The target is a peptidoglycan-binding protein from Actinomadura syzygii.

Target sequence: MPWATPTLLKGSTGPRVKWLQDALVGLGYELDVAGAFGRDTKKGVLAFQKGHRDENGNKLAADGEYGHHSARALFIAHGGAPQHAI

Starting antibody Fv, numbered sequentially along each chain: VH: QVQLQQSGAEVKKPGESLKISCEASGYDITFSNIGWVRQMPGKGLEWMGIIRLLDSYIRYSPPFQGQVTITADRSITTAYLEWSSLKASDTAMYYCARAGPLLRGGGFDPWGQGTLVTVSS VL: DIQMTQSPDSLAVSLGERATINCESSQTLFYSFLQKNLLAWYQQKPGQPPKLLISWASTRASGVPDRFSGSGSGTSFTLTISSLQAEDVAVYYCQQYQPGRRTFGQGTRLEIK

In silico complex, binder last:
Amino acid sequence: MPWATPTLLKGSTGPRVKWLQDALVGLGYELDVAGAFGRDTKKGVLAFQKGHRDENGNKLAADGEYGHHSARALFIAHGGAPQHAI
Amino acid sequence: QVQLQQSGAEVKKPGESLKISCEASGYDITFSNIGWVRQMPGKGLEWMGIIRLLDSYIRYSPPFQGQVTITADRSITTAYLEWSSLKASDTAMYYCARAGPLLRGGGFDPWGQGTLVTVSS
Amino acid sequence: DIQMTQSPDSLAVSLGERATINCESSQTLFYSFLQKNLLAWYQQKPGQPPKLLISWASTRASGVPDRFSGSGSGTSFTLTISSLQAEDVAVYYCQQYQPGRRTFGQGTRLEIK
């Protein structure tokens, strides 16, 4: 999935981070949408990972890092095609 | 269709602990965010923080960070507001309210009935 | 932090006349992802919890009478009651709800003249 690469983590910046933040806000995770992956974005990703499963029904790695499986799970949670998520 | 029921009024002394509750019911309530709002006597509304019932994701308003603890019990769809050591200045009405999805407006609706907390010597 | 300032602090309006309440934010409330201004209006009658009137600056909540309308964008917003009824006596609050941050205005007390 090109939209999930490279993994976003604390310290990441840019449009892909902003899209992740907007997507988390859309699911009800209250955080600033600043395009900078800080503590609150990590908390939001971690909370999402603990509450959702990957595309095969397995537990997501709860590490607070936005990788391939977390990206796919987030887009499924929005009810959309994976290519609409960053 | 969403309803919020708060715990009853409390009369406490300074230094005592307190935990008040907000029980939520309704369709898809576990995906709801529950906010806490303080209203000091004769004053306006102050947002304290918000918690997501599904996974206990929390965001505090900065003045309240470290002053109160917001928790949730997903199994009974209940949010809590807790003080470890009450002060007289904590005397206020405390509301819980459900934060609607931003995609459908995003305002606080509905509100609980309020819990009056009185802290006096 | 986004500051919210209402004006006036109080007003008295005759039954059947128009009431206007203003709310100003220190920063834009336009959220580009949704193309909406994230501003709400609440009514609080004595002894009652607040009740949502308006979200997205101009969208009436379910069950709110048509005489209530919201307008404005960016940093300046208005709640209008087109024909004041006796049951409209209350304190009115605006609120910004940008993602991760929420701030109420100080409130505006509305009375019958």

Nothing here was measured at the bench: the structures and all effects on binding are a model's predictions.

## Candidate 1

Light-chain R102->N ranked lower than the starting design. The arginine, in CDR-L3, had formed a salt bridge with target E30, and without it the complex could not be placed reliably. A shorter, neutral asparagine cannot supply that charge pairing, which probably explains the loss.

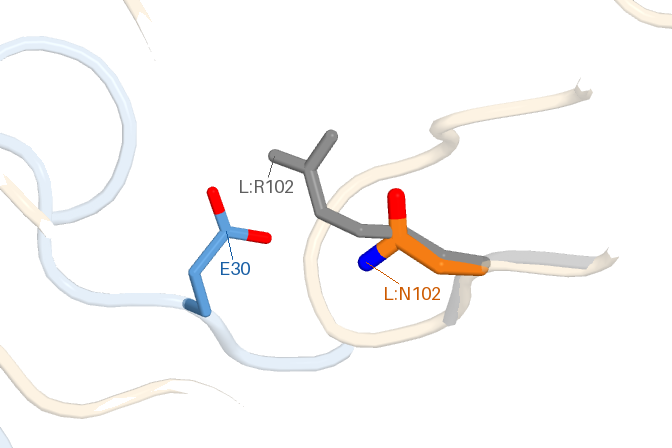
Light-chain R102->N overlaid on the earlier pose near target E30, with the old side chain gray, the new one orange and the target's residues blue. These views use one predicted model apiece and draw its polar contacts as dashes; only those that persist from model to model count as bonds in the text.

## Candidate 2

Predicted binding was weaker with heavy-chain R52->A / light-chain K36->A. R52, in CDR-H2, had hydrogen-bonded to the backbone of target L27 and lain against Y29, whereas K36 had no consistent partner. The new pose was uncertain. R52 is the likelier cause, though the changes were not separated.

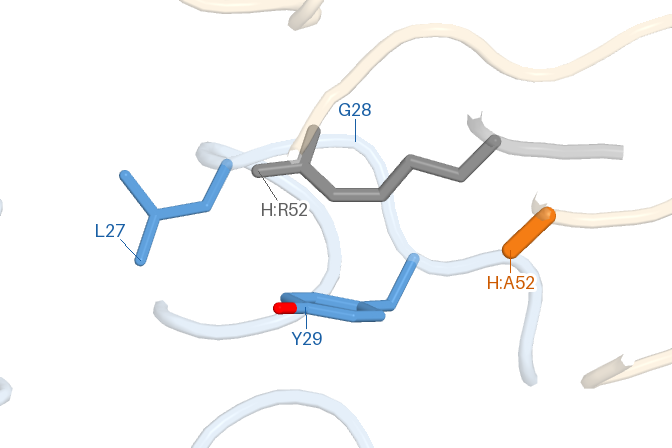
Heavy-chain R52->A with target L27, G28 and Y29.

## Candidate 3

Light-chain R102->Y was far inferior by the score. The salt bridge to target E30 was again removed, and no dependable pose emerged. Tyrosine offers a hydroxyl, but apparently that could not stand in for a positive charge.

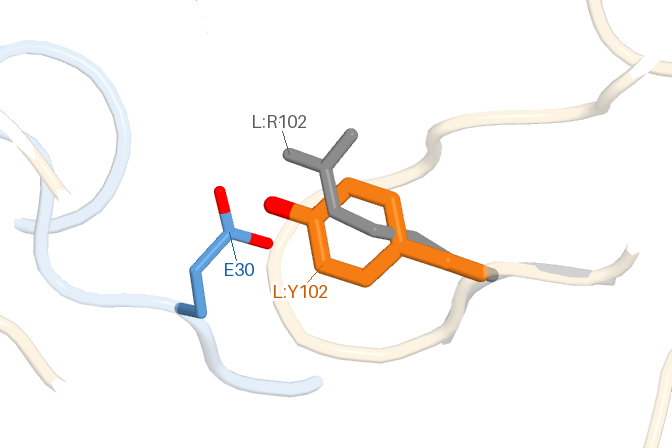
Light-chain R102->Y overlaid on the earlier pose near target E30.

## Candidate 4

With heavy-chain D55->T, the design ranked lower. This CDR-H2 aspartate had hydrogen-bonded to target Y29 and rested against Y29 and A47, while threonine only grazed K43. Light-chain P99 also lost target V33, and heavy-chain R59 its packing against E30. The carboxylate seems to have helped seat the loop on Y29.

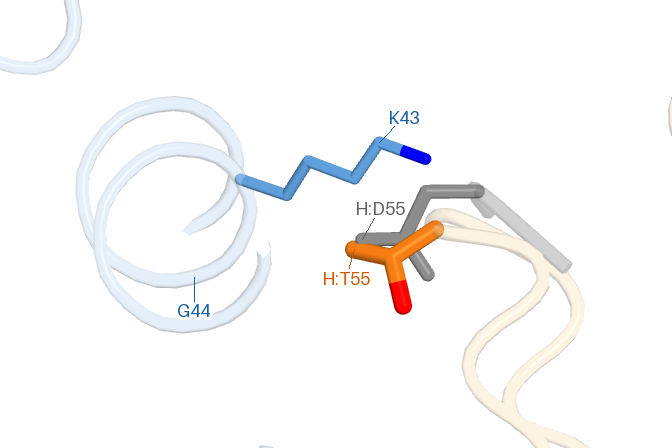
Heavy-chain D55->T near target K43 and G44, with the old binder overlaid on the new pose.

## Candidate 5

Heavy-chain I58->T / R59->K ranked higher and became the incumbent. Position 58 made no lasting contact before or after. R59 had bridged to target D32 and D40, and lysine kept only D32. The binder settled differently: heavy-chain L54 reached target A47, Y57 reached D40 and P101 reached L27, while R52 lost its bond to L27 and D55 its hold on Y29. The gain may reflect this reseating, and cannot be assigned to either change.

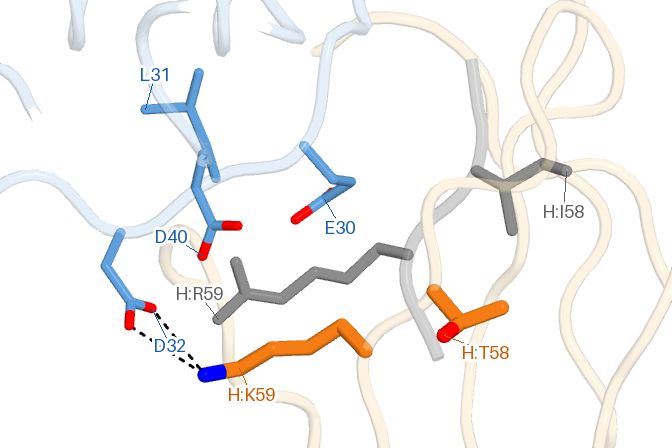
Heavy-chain I58->T / R59->K with target E30, L31, D32 and D40.

## Candidate 6

Heavy-chain P101->L / light-chain R102->G made predicted binding much weaker. The CDR-H3 proline had sat against target L27, and the arginine had paired with E30. No trustworthy pose remained. Losing the arginine had already proved costly alone, so this says little about the leucine.

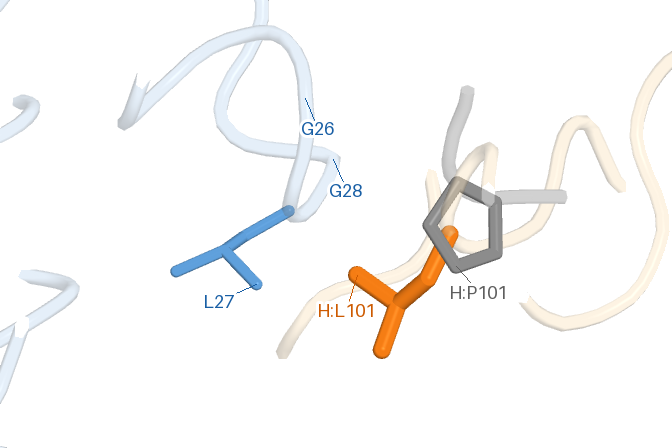
Heavy-chain P101->L overlaid on the earlier pose near target G26, L27 and G28.

## Candidate 7

Heavy-chain R52->A / light-chain F33->L was inferior to the incumbent by the score. R52 had been touching target Y29 and A47 and bonding to the E30 backbone, and alanine replaced none of this. In CDR-L1, F33 had covered target W19, D22, A23 and H78, whereas the smaller leucine met D22 and I86. The binder moved, restoring heavy-chain D55's bond to Y29 but breaking K59's salt bridge to D32. Either change could have been responsible.

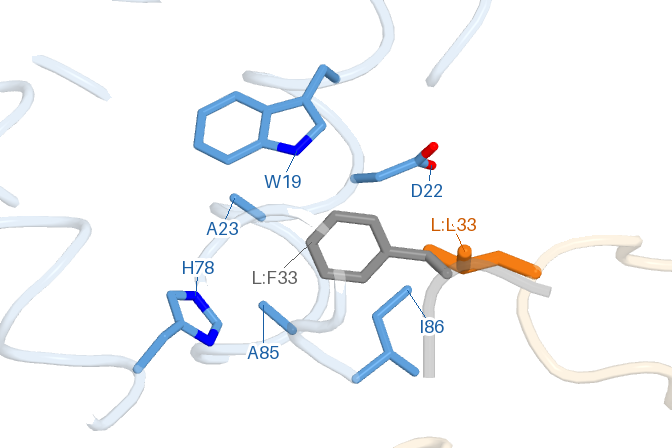
Light-chain F33->L with target W19, D22, A23, H78 and I86.

## Candidate 8

Predicted binding was stronger with heavy-chain L53->P / Y57->F / L102->Y, and all were carried forward. Position 53 stayed out of contact. Without its hydroxyl, residue 57 gave up a hydrogen bond to target D40, and its ring lay across Y29, E30, L31, K43 and G44. In CDR-H3, Y102 kept the leucine's contact with target V25 and bonded to E30, though a backbone bond to G26 disappeared.

In the altered pose, heavy-chain R52 regained the target L27 backbone and bonded to Y29, while L54, K59 and P101 let go of A47, D32 and L27, respectively. Both aromatics plausibly helped, but neither was tested alone.

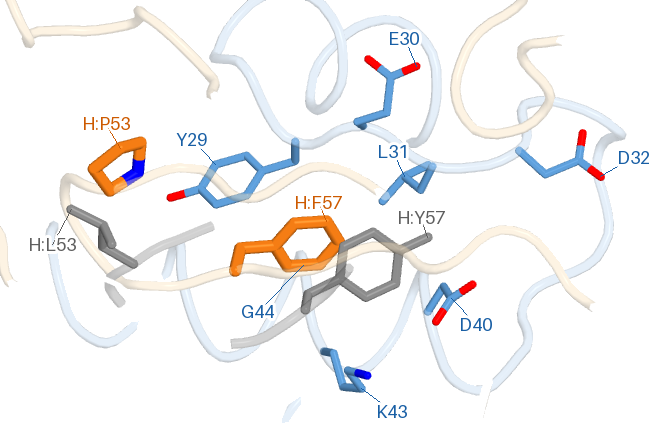
Heavy-chain L53->P / Y57->F with target Y29, E30, L31, D40, K43 and G44.

## Candidate 9

Light-chain Y31->E ranked far lower. The CDR-L1 tyrosine had leaned on target D22 and hydrogen-bonded to it, but glutamate found no stable partner. Light-chain F33 also came off D22, and heavy-chain Y102 off E30. Losing the ring and its hydroxyl probably loosened this side, with repulsion from D22 perhaps adding to the cost.

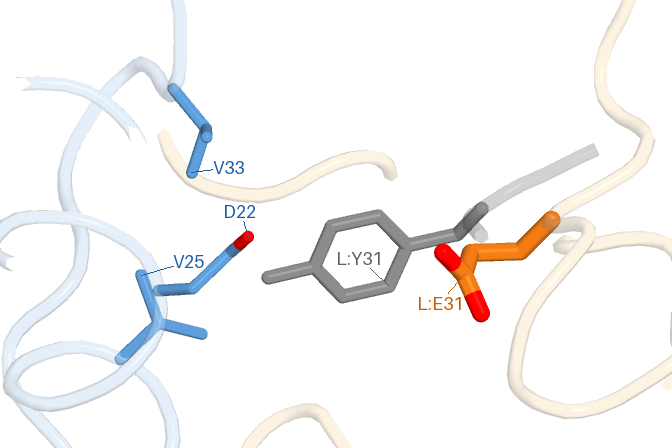
Light-chain Y31->E with target D22, V25 and V33.

## Candidate 10

By the score, heavy-chain R52->M with light-chain S32->I / R101->Y was far inferior. Methionine still lay against target G28 and Y29 but could not reproduce arginine's hydrogen bonds. Isoleucine lost the serine's slight contact with target K18. Y101 gained a bond to D32, yet neighboring G100 lost its backbone bond to E30. The lost hydrogen bonds may have outweighed the new one, although no single change can be blamed.

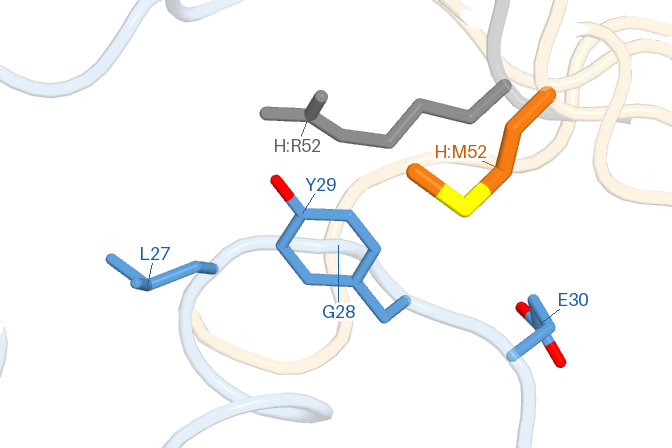
Heavy-chain R52->M with target L27, G28, Y29 and E30.

## Candidate 11

Heavy-chain Y102->K with light-chain Y31->V / P99->F gave much weaker predicted binding. The tyrosines had bonded to target E30 and D22, respectively, and P99 in CDR-L3 had fitted against V25 and V33. With all of these altered, the model could not settle on a pose, leaving the individual costs unknown.

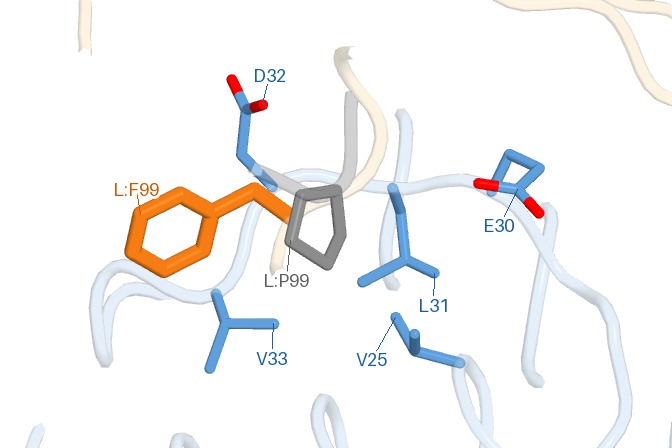
Light-chain P99->F with target V25, E30, L31, D32 and V33.

## Candidate 12

Light-chain R102->F ranked far below the incumbent. Phenylalanine has nothing polar to offer target E30, and the pose was again doubtful. Together with the earlier substitutions here, this suggested a need for charge that bulk could not meet.

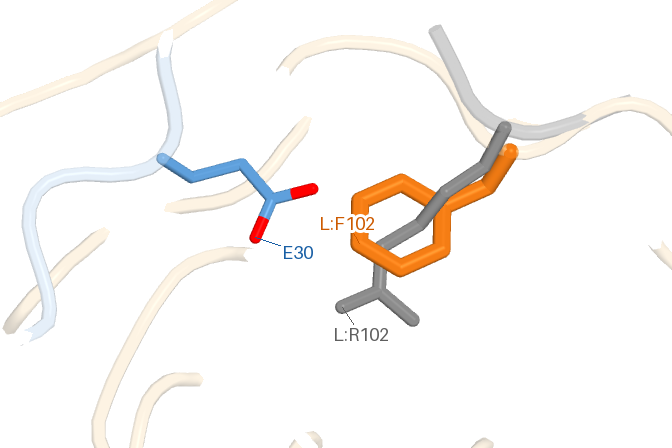
Light-chain R102->F overlaid on the earlier pose near target E30.

## Candidate 13

For heavy-chain D55->G / light-chain F33->L, predicted binding was far weaker. Glycine gave up the bond to target Y29 and merely brushed A47, K50 and G51. Leucine kept target D22 but lost Q83, and light-chain Y31 and P99 lost packing against D22 and V33. The result fitted the earlier cost of replacing D55, though the leucine may have contributed.

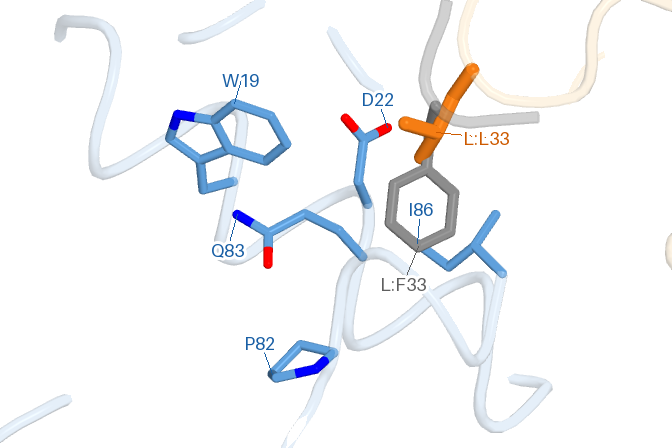
Light-chain F33->L with target W19, D22, P82, Q83 and I86.

## Candidate 14

Light-chain Q98->R was superior by the score and took over as the incumbent. This CDR-L3 glutamine had only skimmed target E30, and arginine was similarly marginal at E30 and V33. The contacts do not explain the gain. Added positive charge near acidic E30 and D32 is one possibility.

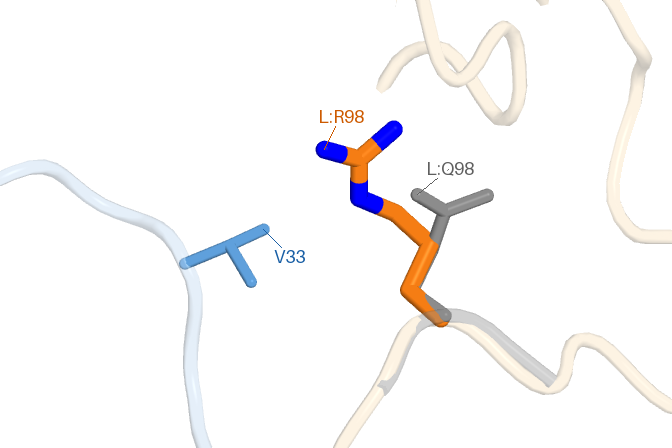
Light-chain Q98->R with target V33.

## Candidate 15

Heavy-chain N33->D with light-chain Y31->G / G100->R ranked much lower, and its pose was unreliable. N33, in CDR-H1, had bonded to the backbone of target G28, Y31 to D22, and the G100 backbone to E30. Aspartate lacks asparagine's side-chain donor, glycine removes the ring, and arginine might crowd a close backbone approach. Any of these could have mattered.

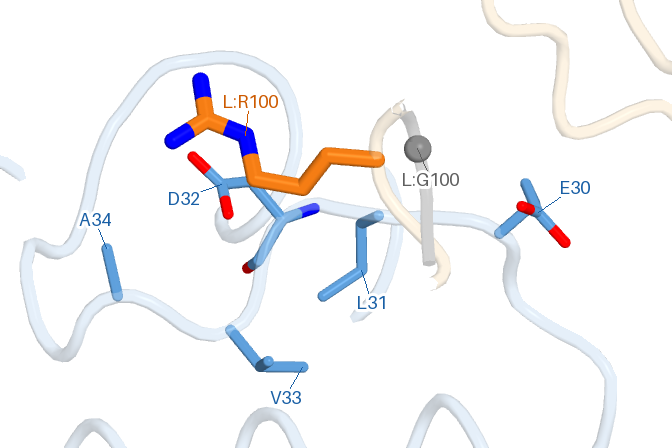
Light-chain G100->R overlaid on the earlier pose near target E30, L31, D32 and V33.

## Candidate 16

Light-chain R98->K left predicted binding about the same, so the incumbent kept its arginine. Lysine stayed in glancing contact with target E30 and no longer reached V33. The tie is consistent with a general benefit from positive charge here.

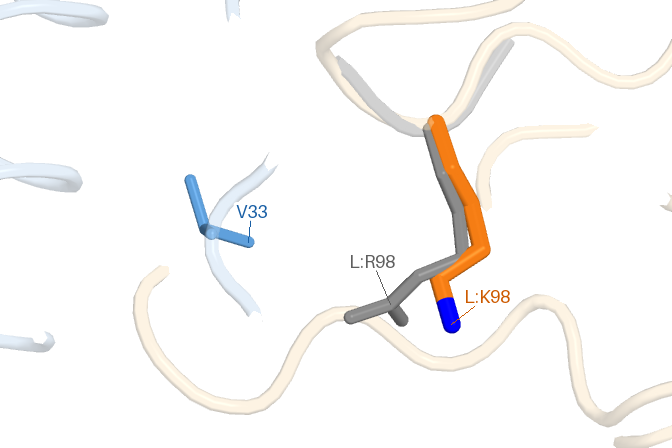
Light-chain R98->K with target V33.

## Candidate 17

Heavy-chain I50->V / R52->K / F57->N was far inferior by the score. Valine still touched target E30. Lysine kept Y29 but none of arginine's hydrogen bonds, and asparagine traded the ring's broad footprint for faint contact with E30 and D40. The binder repositioned, with heavy-chain T58 losing its backbone bond to target K43 and K59 a salt bridge to D40. Positions 52 and 57 are the likelier sources of the loss.

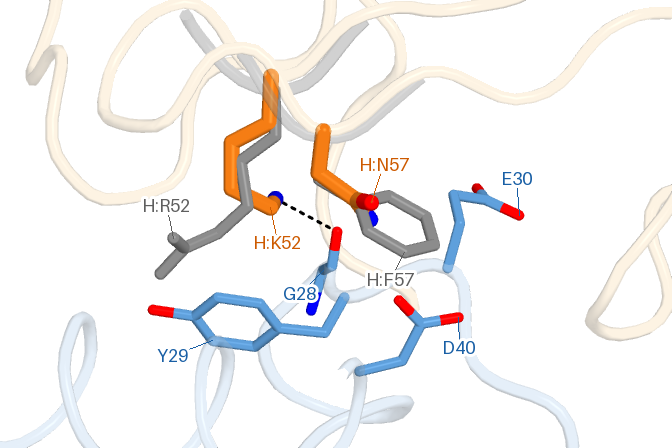
Heavy-chain R52->K / F57->N near target G28, Y29, E30 and D40, with the old binder overlaid on the new pose.

## The final design

Candidate 14 was the best overall, ranking far higher than the start with a confidently modelled interface. It carried heavy-chain L53->P / Y57->F / I58->T / R59->K / L102->Y and light-chain Q98->R.

Final sequence: VH: QVQLQQSGAEVKKPGESLKISCEASGYDITFSNIGWVRQMPGKGLEWMGIIRPLDSFTKYSPPFQGQVTITADRSITTAYLEWSSLKASDTAMYYCARAGPYLRGGGFDPWGQGTLVTVSS VL: DIQMTQSPDSLAVSLGERATINCESSQTLFYSFLQKNLLAWYQQKPGQPPKLLISWASTRASGVPDRFSGSGSGTSFTLTISSLQAEDVAVYYCQQYRPGRRTFGQGTRLEIK

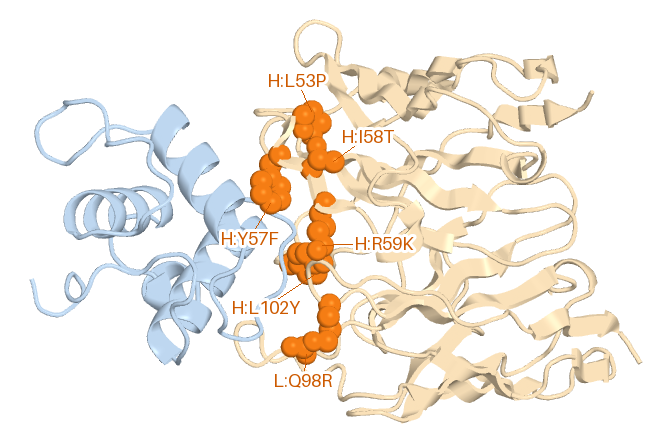
The final complex, with the target pale blue, the binder pale orange and side chains that differ from the start as orange spheres.

## What this target wants

The predictions favored a binder centered on target E30, with light-chain R102 supplying a salt bridge, the light-chain G100 backbone and heavy-chain Y102 supplying hydrogen bonds, and heavy-chain I50 packing alongside. Along target L27 to Y29, they favored hydrogen-bonding side chains at heavy-chain N33, R52 and D55. Heavy-chain F57 provided a ring spanning target Y29 to L31, K43 and G44, and K59 a positive charge for D40. On the light chain, the preferred residues were Y31 and F33 against target D22, compact P99 against V25 and V33, and arginine or lysine at 98.

The clearest things to avoid, each tested alone, were neutral replacements for light-chain R102, glutamate at light-chain 31 and threonine at heavy-chain 55. Every candidate that replaced heavy-chain R52 or light-chain F33 also ranked lower, though always alongside other changes.